Substitutions in a minibinder against a DUF2469 family protein

The target is a DUF2469 family protein from Actinomycetota.

Target sequence: MSSDELENYEAASELTLFKEYRDVFSMFKFSVETDQRFYLCNNVDVQTKTTGSGQVYFEVSVEDAWIWDNHRPARFLRNAHLMTFKDVQVEELAHPATPEFGPLA

Starting binder sequence: RFYRALRNELVGIRFMLFVIRRGHPPDSPVAQLADEAKRIVRKMQRVLRNSREDSEEEILRKIAGHLEEFARVDAQLIEALRQ

This is the structural model for those sequences.
């Protein structure tokens, strides 16, 4: 097996995960990203905390979530908790589950 | 419709950058360019949070500089991935 064949296998696995992302995206209200994790989820809590030495870190809890991780047999999670000293990016997704009151109607 | 589509597209771009970055060492050129690209996307996302009532033209005007910056970084990222 050549190194090109191994690279093609890894690329195909990642393409499958990209397709899964597109398939599940509409199910979720938030995206949550840290340096090591990417979630889609319906509930998120981020708490800012400080160590005894004064370093700031974040505790992140997500519920009803999908995680991008090609090493997991199951990517849908009831909940997950993580800590990070790096940025946490939370973005509310913009899709209508019901009619919205955007323009005056 | 433009506002919602653009918000969701920016999340998709961040997801793709996350995947690219995770595949490379943190100090590599690819990882550094992906991080720079994500910072630019974050700036655009911040603009959009305050632009719900803006027209397409107003939104594009507000993010034009960020789009140009992103295009330059994206081109560098593509070239780095080819190495």
């Amino acid at each position: 097996m050549s190194s090109d064949e191994l690279e093609n296998y890894e690329a195909a696995s990642e393409l499958t995960l990209f397709k899964e992302y597109r398939d599940v995206f509409s199910m979720f209200k938030f995206s949550v990203e840290t340096d090591q994790r990417f979630y889609l989820c319906n509930n998120v809590d981020v708490q800012t905390k400080t160590t005894g030495s004064g370093q700031v870190y974040f505790e992140v809890s997500v519920e009803d979530a999908w995680i991008w991780d090609n090493h997991r047999p199951a990517r849908f999670l009831r909940n997950a908790h993580l800590m990070t000293f790096k940025d946490v990016q939370v973005e509310e997704l913009a899709h209508p589950a019901t009619p919205e009151f955007g323009p005056l109607a | 419709r433009f506002y919602r589509a653009l918000r969701n597209e920016l999340v998709g771009i961040r997801f793709m950058l996350f995947v690219i970055r995770r595949g490379h060492p943190p100090d590599s050129p690819v990882a550094q360019l992906a991080d720079e690209a994500k910072r630019i996307v974050r700036k655009m996302q911040r603009v959009l949070r305050n632009s719900r009532e803006d027209s397409e033209e107003e939104i594009l005007r507000k993010i034009a500089g960020h789009l140009e910056e992103f295009a330059r970084v994206d081109a560098q990222l593509i070239e780095a991935l080819r190495q």

All structures and binding outcomes described here are computed predictions, not measurements.

1. Binder R7, in helix 1, hydrogen-bonds to the backbone of target E92 and rests against target A94. With the starting binder as the template, what does R7K do? Result: predicted affinity is essentially unchanged, and the template keeps R7. Lysine preserves the hydrogen bond but loses the A94 contact, which therefore seems to matter little.

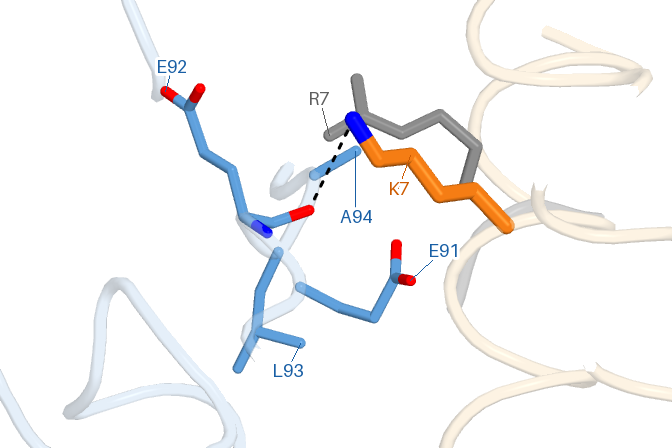
Binder R7K near target E91, E92, L93 and A94, with the old side chain gray, the new one orange and target residues blue. Dashes in these pictures mark polar contacts in a single prediction; the text counts only contacts that most of the models share.

2. In helix 1, binder R4 touches target A94, while binder F15 sits among target F18, Y21, F38, W66 and W68. How do R4E and F15P fare together? Result: the design ranks far lower, with no reliable binding pose, and is dropped. Proline removes an aromatic ring and tends to break helices, a likely cause, although this pair cannot separate the two substitutions.

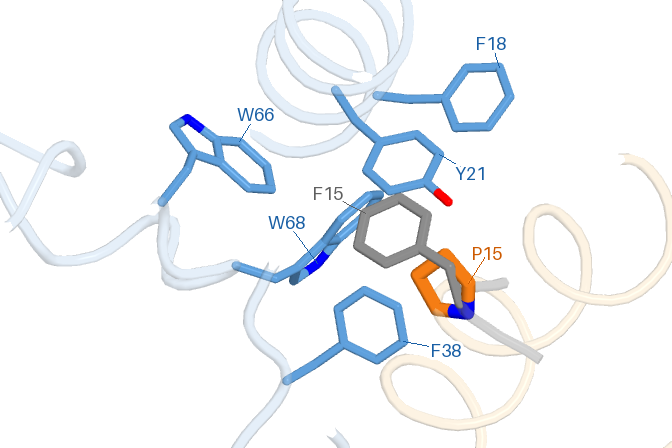
Binder F15P with target F18, Y21, F38, W66 and W68.

3. Binder M16, in helix 1, lies against target F18. What follows from M16H? Result: predicted affinity increases, and this design becomes the template. Histidine touches the same target residue, so the contacts alone do not explain the gain. Its flat ring may simply meet the phenylalanine more favorably than a flexible methionine does.

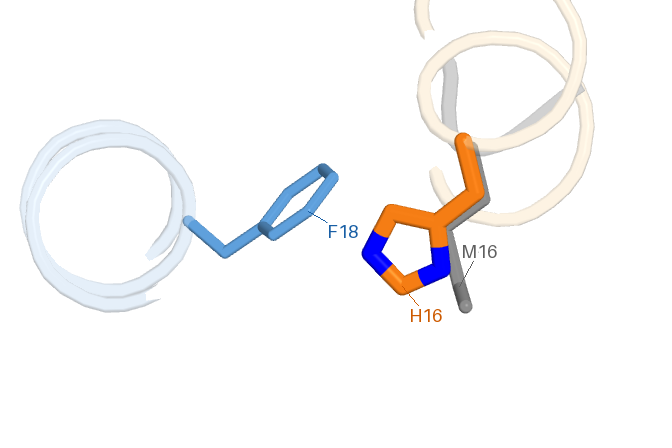
Binder M16H beside target F18.

4. Binder R14 in helix 1 forms a salt bridge with target E33 and touches target Q89. Binder R42 in helix 2 pairs with target D87 and hydrogen-bonds to that same Q89. What happens with R14H and R42A? Result: predicted affinity is far lower, and the template stands. The binder cannot be placed with confidence, plausibly because two positive charges facing acidic partners disappear at once.

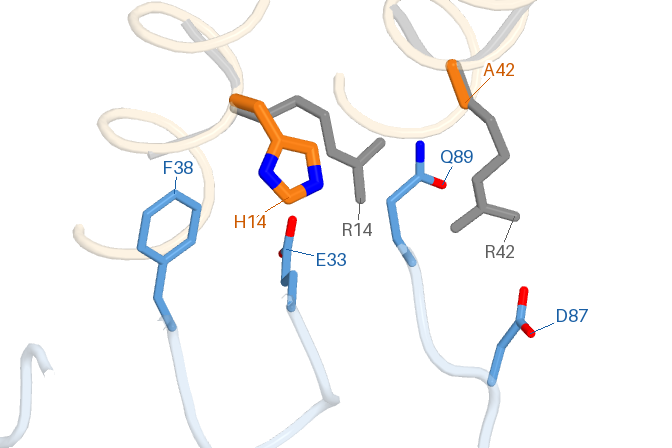
Binder R14H and R42A, overlaid on the template's pose, with target E33, F38, D87 and Q89.

5. Binder N8, in helix 1, contacts target F25 and A94 and hydrogen-bonds to the latter's backbone. How does N8A compare? Result: it underperforms in silico by a wide margin and is set aside. Alanine still touches F25 but loses both interactions with A94. A new salt bridge between binder R7 and target E91 does not compensate, suggesting that the asparagine's hydrogen bond is an important anchor.

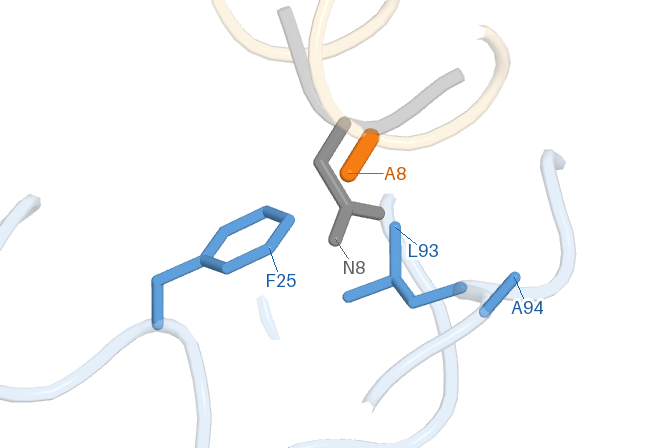
Binder N8A with target F25, L93 and A94.

6. Binder V19, in helix 1, leans on target F18 and W68, while binder G65, in helix 3, has no lasting target contact. What do V19S and G65D bring? Result: predicted affinity decreases sharply, and neither is kept. No dependable pose emerges. Serine may be too small and polar for those aromatic neighbors, or aspartate may disturb the binder's own fold.

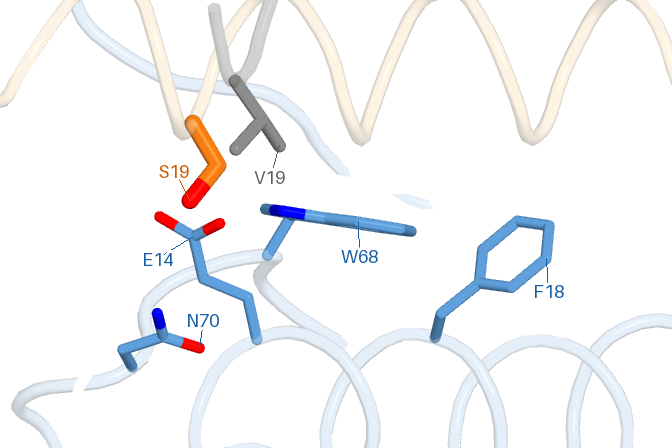
Binder V19S with target E14, F18, W68 and N70.

7. In helix 2, binder K38 forms a salt bridge with target E33, and binder R42 engages target D87 and Q89. Where does a design with K38I and R42Q rank? Result: far lower, leaving the template as it is. Its placement on the target is uncertain. As in design 4, the loss of two complementary charges is a reasonable explanation, though the share of each is unknown.

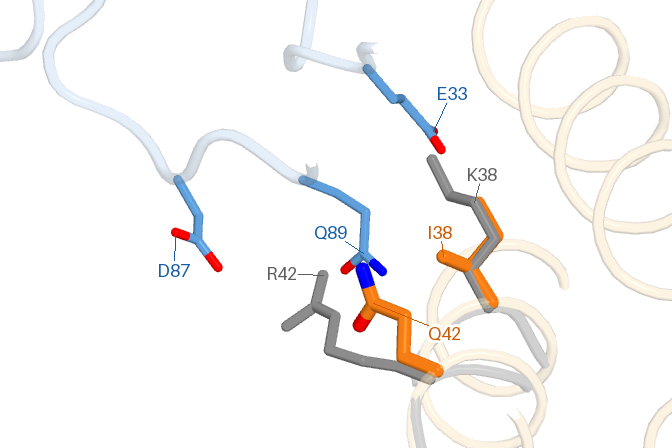
Binder K38I and R42Q, overlaid on the template's pose, with target E33, D87 and Q89.

8. In helix 1, binder G12 only grazes target Y21, whereas binder F18 contacts target E33, Q36, R37, F38 and W68. What is the effect of G12F with F18H? Result: the design is far inferior by the score and is discarded. No convincing complex is predicted. A bulky ring in place of glycine could crowd the interface, but the histidine's part is not isolated.

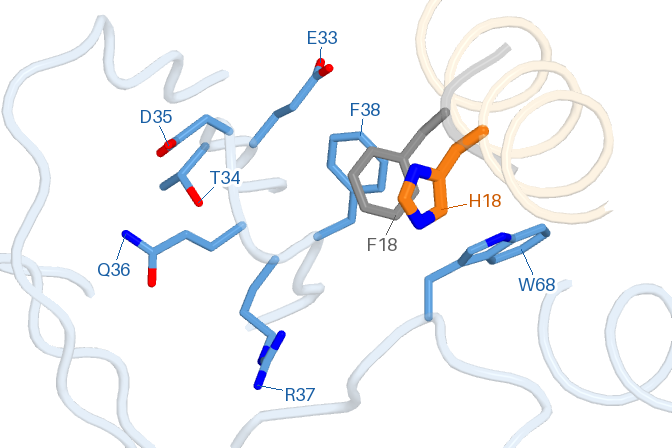
Binder F18H with target E33 through F38 and W68.

9. Binder V11, in helix 1, nestles against target F25, E91 and L93. How does V11R perform? Result: predicted affinity is much lower, so valine stays. The variant has no trustworthy pose. Although target E91 offers an opposite charge, arginine is probably too long and polar for this partly hydrophobic spot.

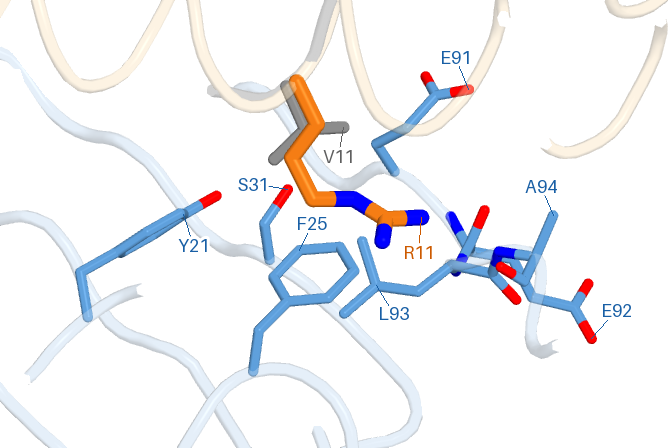
Binder V11R, overlaid on the template's pose, with target residues including Y21, F25, E91 and L93.

10. Binder N8 still touches target F25 and hydrogen-bonds to the backbone of target A94. What about N8L? Result: the design ranks far below the template and is dropped, with its binding geometry unresolved. Leucine is close to asparagine in size but, like alanine, has no hydrogen-bonding side chain, which points to the amide as the useful feature.

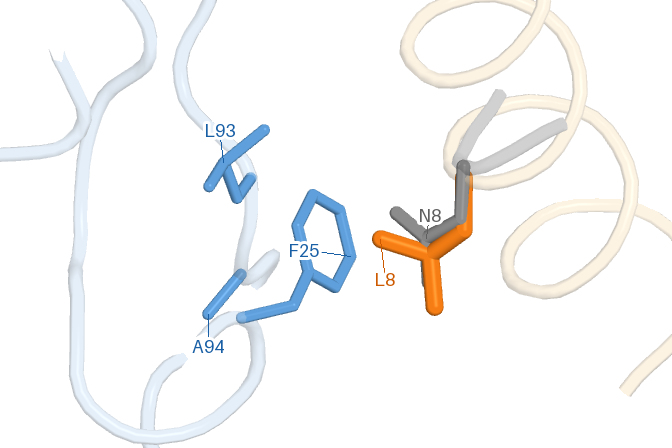
Binder N8L with target F25, L93 and A94.

11. Binder R14 pairs with target E33 and touches target Q89, while binder F15 contacts target L17, F18, Y21, F38, W66 and W68. What comes of R14N plus F15H? Result: predicted affinity decreases greatly, and neither carries forward. There is no reliable pose to inspect. Losing a salt bridge and putting a polar ring into a hydrophobic pocket could both contribute.

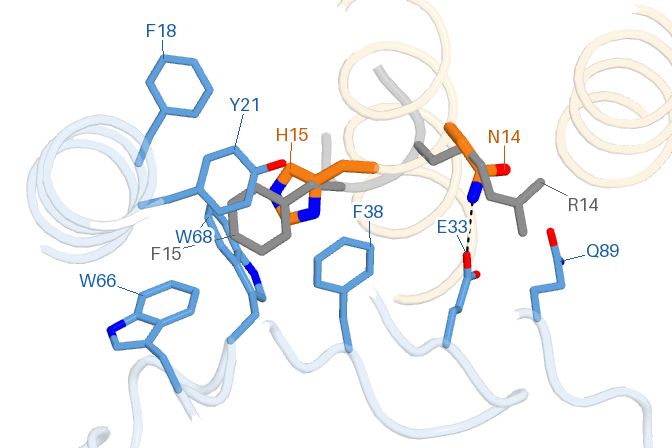
Binder R14N and F15H with target F18, Y21, E33, F38, W66, W68 and Q89.

12. Binder H16 in helix 1 touches target F18, and binder Q45 in helix 2 touches target E91. How do H16I and Q45L compare with the template? Result: the pair underperforms heavily in silico and is not retained. The bound arrangement is unclear. Branched isoleucine may fit less well than histidine or methionine, and leucine may be a poor neighbor for glutamate.

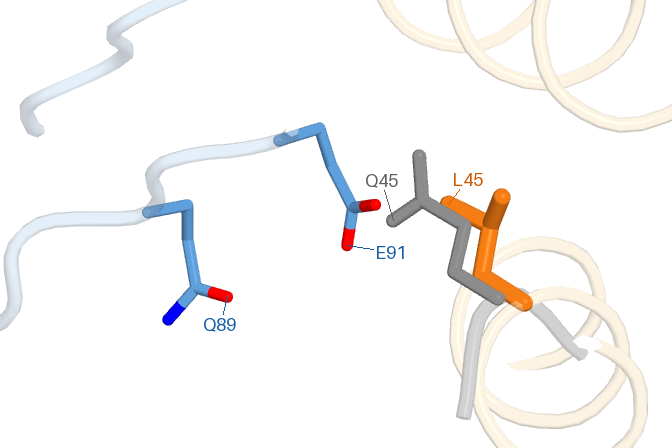
Binder Q45L with target Q89 and E91.

13. Binder F15 occupies the pocket formed by the target's L17 and aromatic cluster. What does F15P do alone? Result: predicted affinity is far lower, no credible pose appears, and phenylalanine stays. Lost packing and a distorted helix 1 are the likely reasons. This substitution could thus account for design 2 without any contribution from R4E.

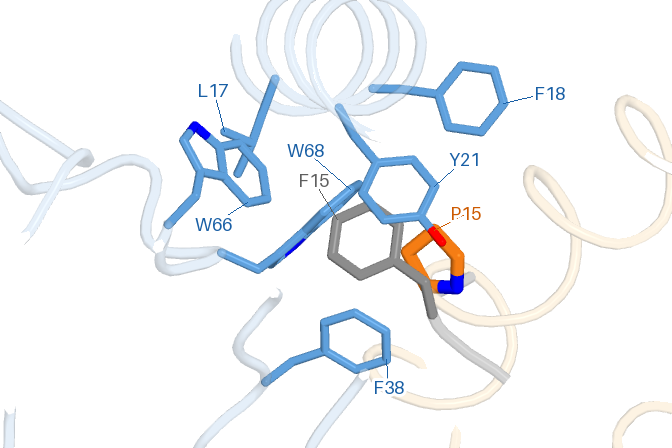
Binder F15P with target L17, F18, Y21, F38, W66 and W68.

14. Binder R22, in helix 1, hydrogen-bonds to target Q36 and lies against it and target W68. Binder N50, in a loop, makes no persistent target contact. What happens with R22H and N50G? Result: the design is superior by the score and becomes the template. H22 retains both packing partners and hydrogen-bonds to the backbone of target D35, while its own backbone bonds to target N70. Binder R14 gains a hydrogen bond to target Q89, and binder F18 now touches target D35. These contacts may explain the gain, but G50, still without a target partner, could also help by relaxing its loop.

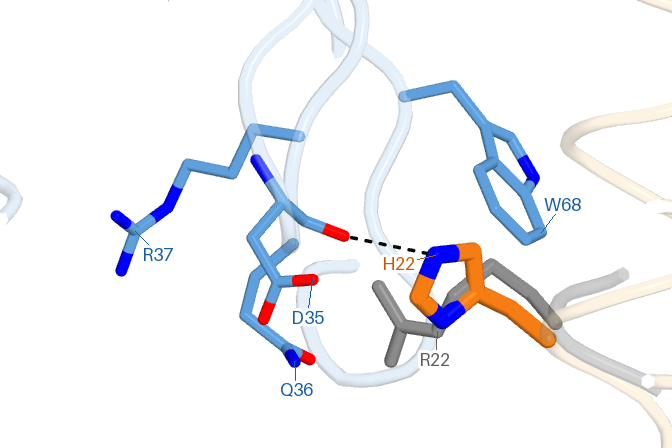
Binder R22H with target D35, Q36, R37 and W68.

15. Binder R1, in the opening loop, has no steady partner on the target, and binder R4, in helix 1, rests on target A94 and P96. How do R1S and R4G fare? Result: predicted affinity is higher, and both join the template. S1 makes no lasting contact and G4 only brushes A94, so the contacts offer no explanation for the improvement.

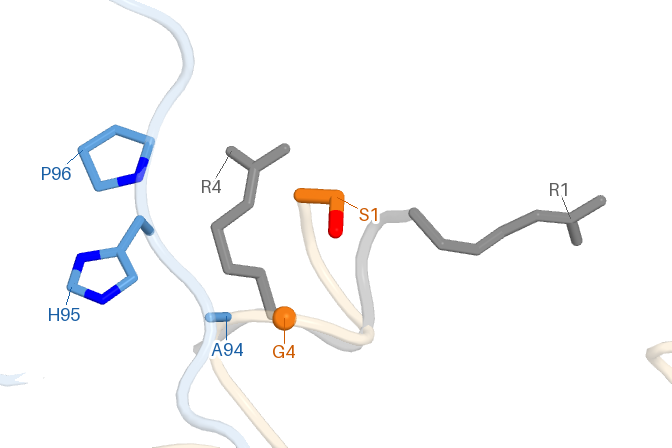
Binder R1S and R4G with target A94, H95 and P96.

16. Binder N8 engages target F25 and A94, and binder F18 lies against target E33, D35 through F38, and W68. What follows from N8F with F18H? Result: the design ranks far lower, lacks a well-defined pose and is set aside. Loss of the asparagine's hydrogen bond would match designs 5 and 10, although F18H may contribute.

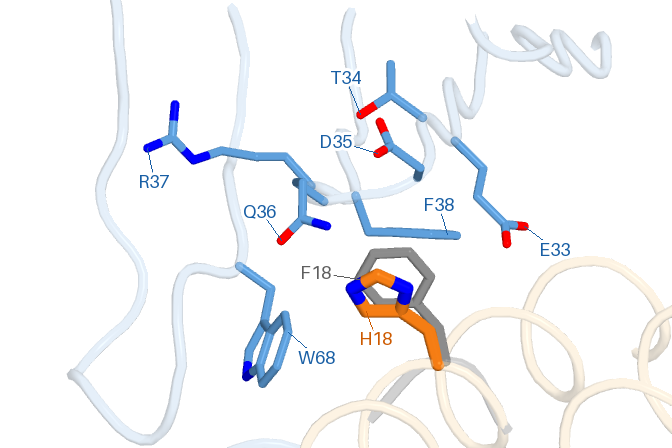
Binder F18H, overlaid on the template's pose, with target E33 through F38 and W68.

17. Binder F15 fills the target's aromatic pocket, and binder F18 covers the neighboring target loop around Q36. What do F15L and F18H do together? Result: predicted affinity is about the same, and the template keeps both phenylalanines. L15 still touches target F18, Y21, F38 and W68, but not L17 or W66. H18 packs less widely, on target Q36 and R37, and hydrogen-bonds to target E33. Binder V11 gains contact with target F38, while binder V19 and H22 lose target L17 and W68, respectively. The new interactions may offset the lost ones. Tolerance of F18H here casts suspicion on G12F and N8F in designs 8 and 16.

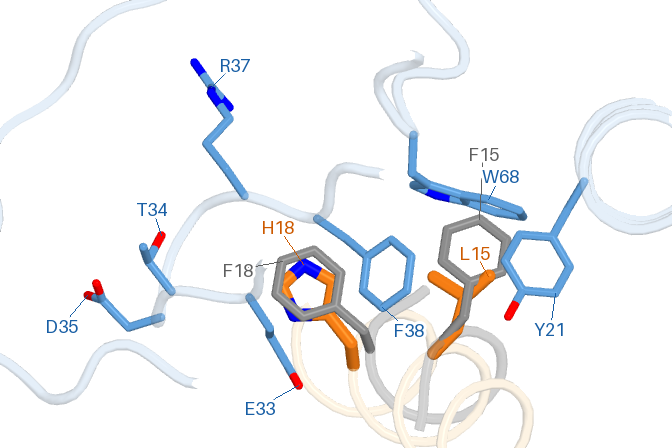
Binder F15L and F18H with target residues including Y21, E33, R37, F38 and W68.

18. Binder R49, in helix 2, forms a salt bridge with target E91. What is the effect of R49Y? Result: predicted affinity decreases, and arginine stays. Tyrosine hydrogen-bonds to E91, probably an incomplete replacement for the charge pair. Binder F15 and V19 also lose target L17, and binder F18 loses target D35, suggesting a small shift across the interface.

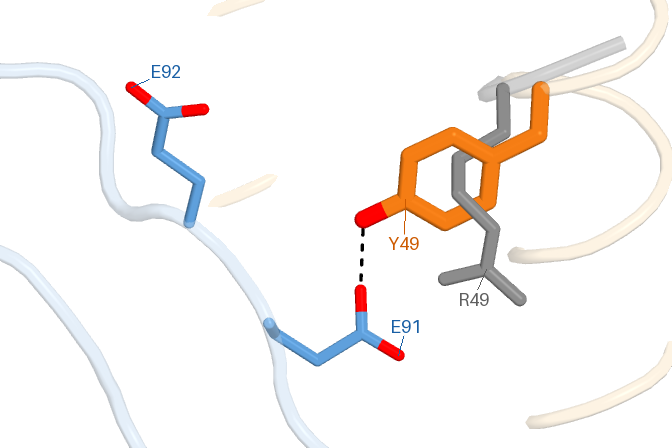
Binder R49Y with target E91 and E92.

The best overall is design 15, which carries R1S, R4G, M16H, R22H and N50G. It ranks far higher than the starting binder, and its interface is predicted with confidence.

Final binder sequence: SFYGALRNELVGIRFHLFVIRHGHPPDSPVAQLADEAKRIVRKMQRVLRGSREDSEEEILRKIAGHLEEFARVDAQLIEALRQ

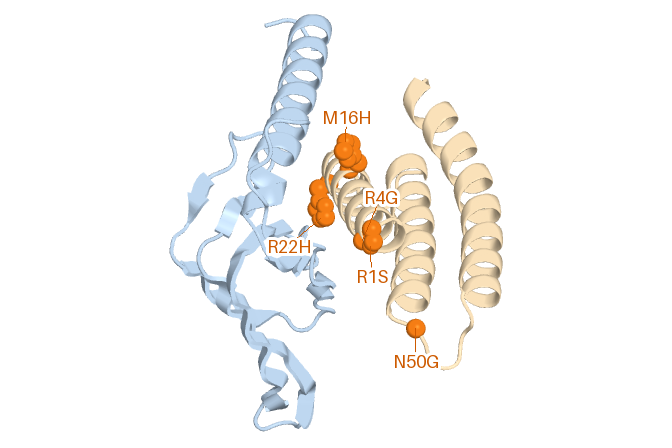
The final complex, with the target pale blue, the binder pale orange and side chains that differ from the start as orange spheres.

The predictions favor a binder whose helix 1 presents hydrophobic side chains to the target's aromatic surface. Binder F15 sits at the center, among target L17, F18, Y21, F38, W66 and W68, flanked by binder V11, F18 and V19. Leucine at 15 with histidine at 18 is tolerated as a pair. Histidine is preferred to methionine at binder position 16, and histidine at 22 is favored when introduced together with G50.

Around this core, the predictions favor specific polar partners. Binder N8 appears to need its amide for the backbone of target A94, while either arginine or lysine at binder position 7 reaches the backbone of target E92. Positive side chains suit the acidic residues: in the final complex, binder R14 and K38 pair with target E33, and binder R42 and R49 with target E91, which binder Q45 also touches. The arginines at binder positions 1 and 4 are dispensable.

Single substitutions in the binder argue against proline at 15, arginine at 11, alanine or leucine at 8 and, less strongly, tyrosine at 49. With less certainty, because the substitutions come in pairs, the predictions also discourage bulk at 12, a small polar residue at 19, combining H16I with Q45L, and removing the positive charges at 14, 38 and 42.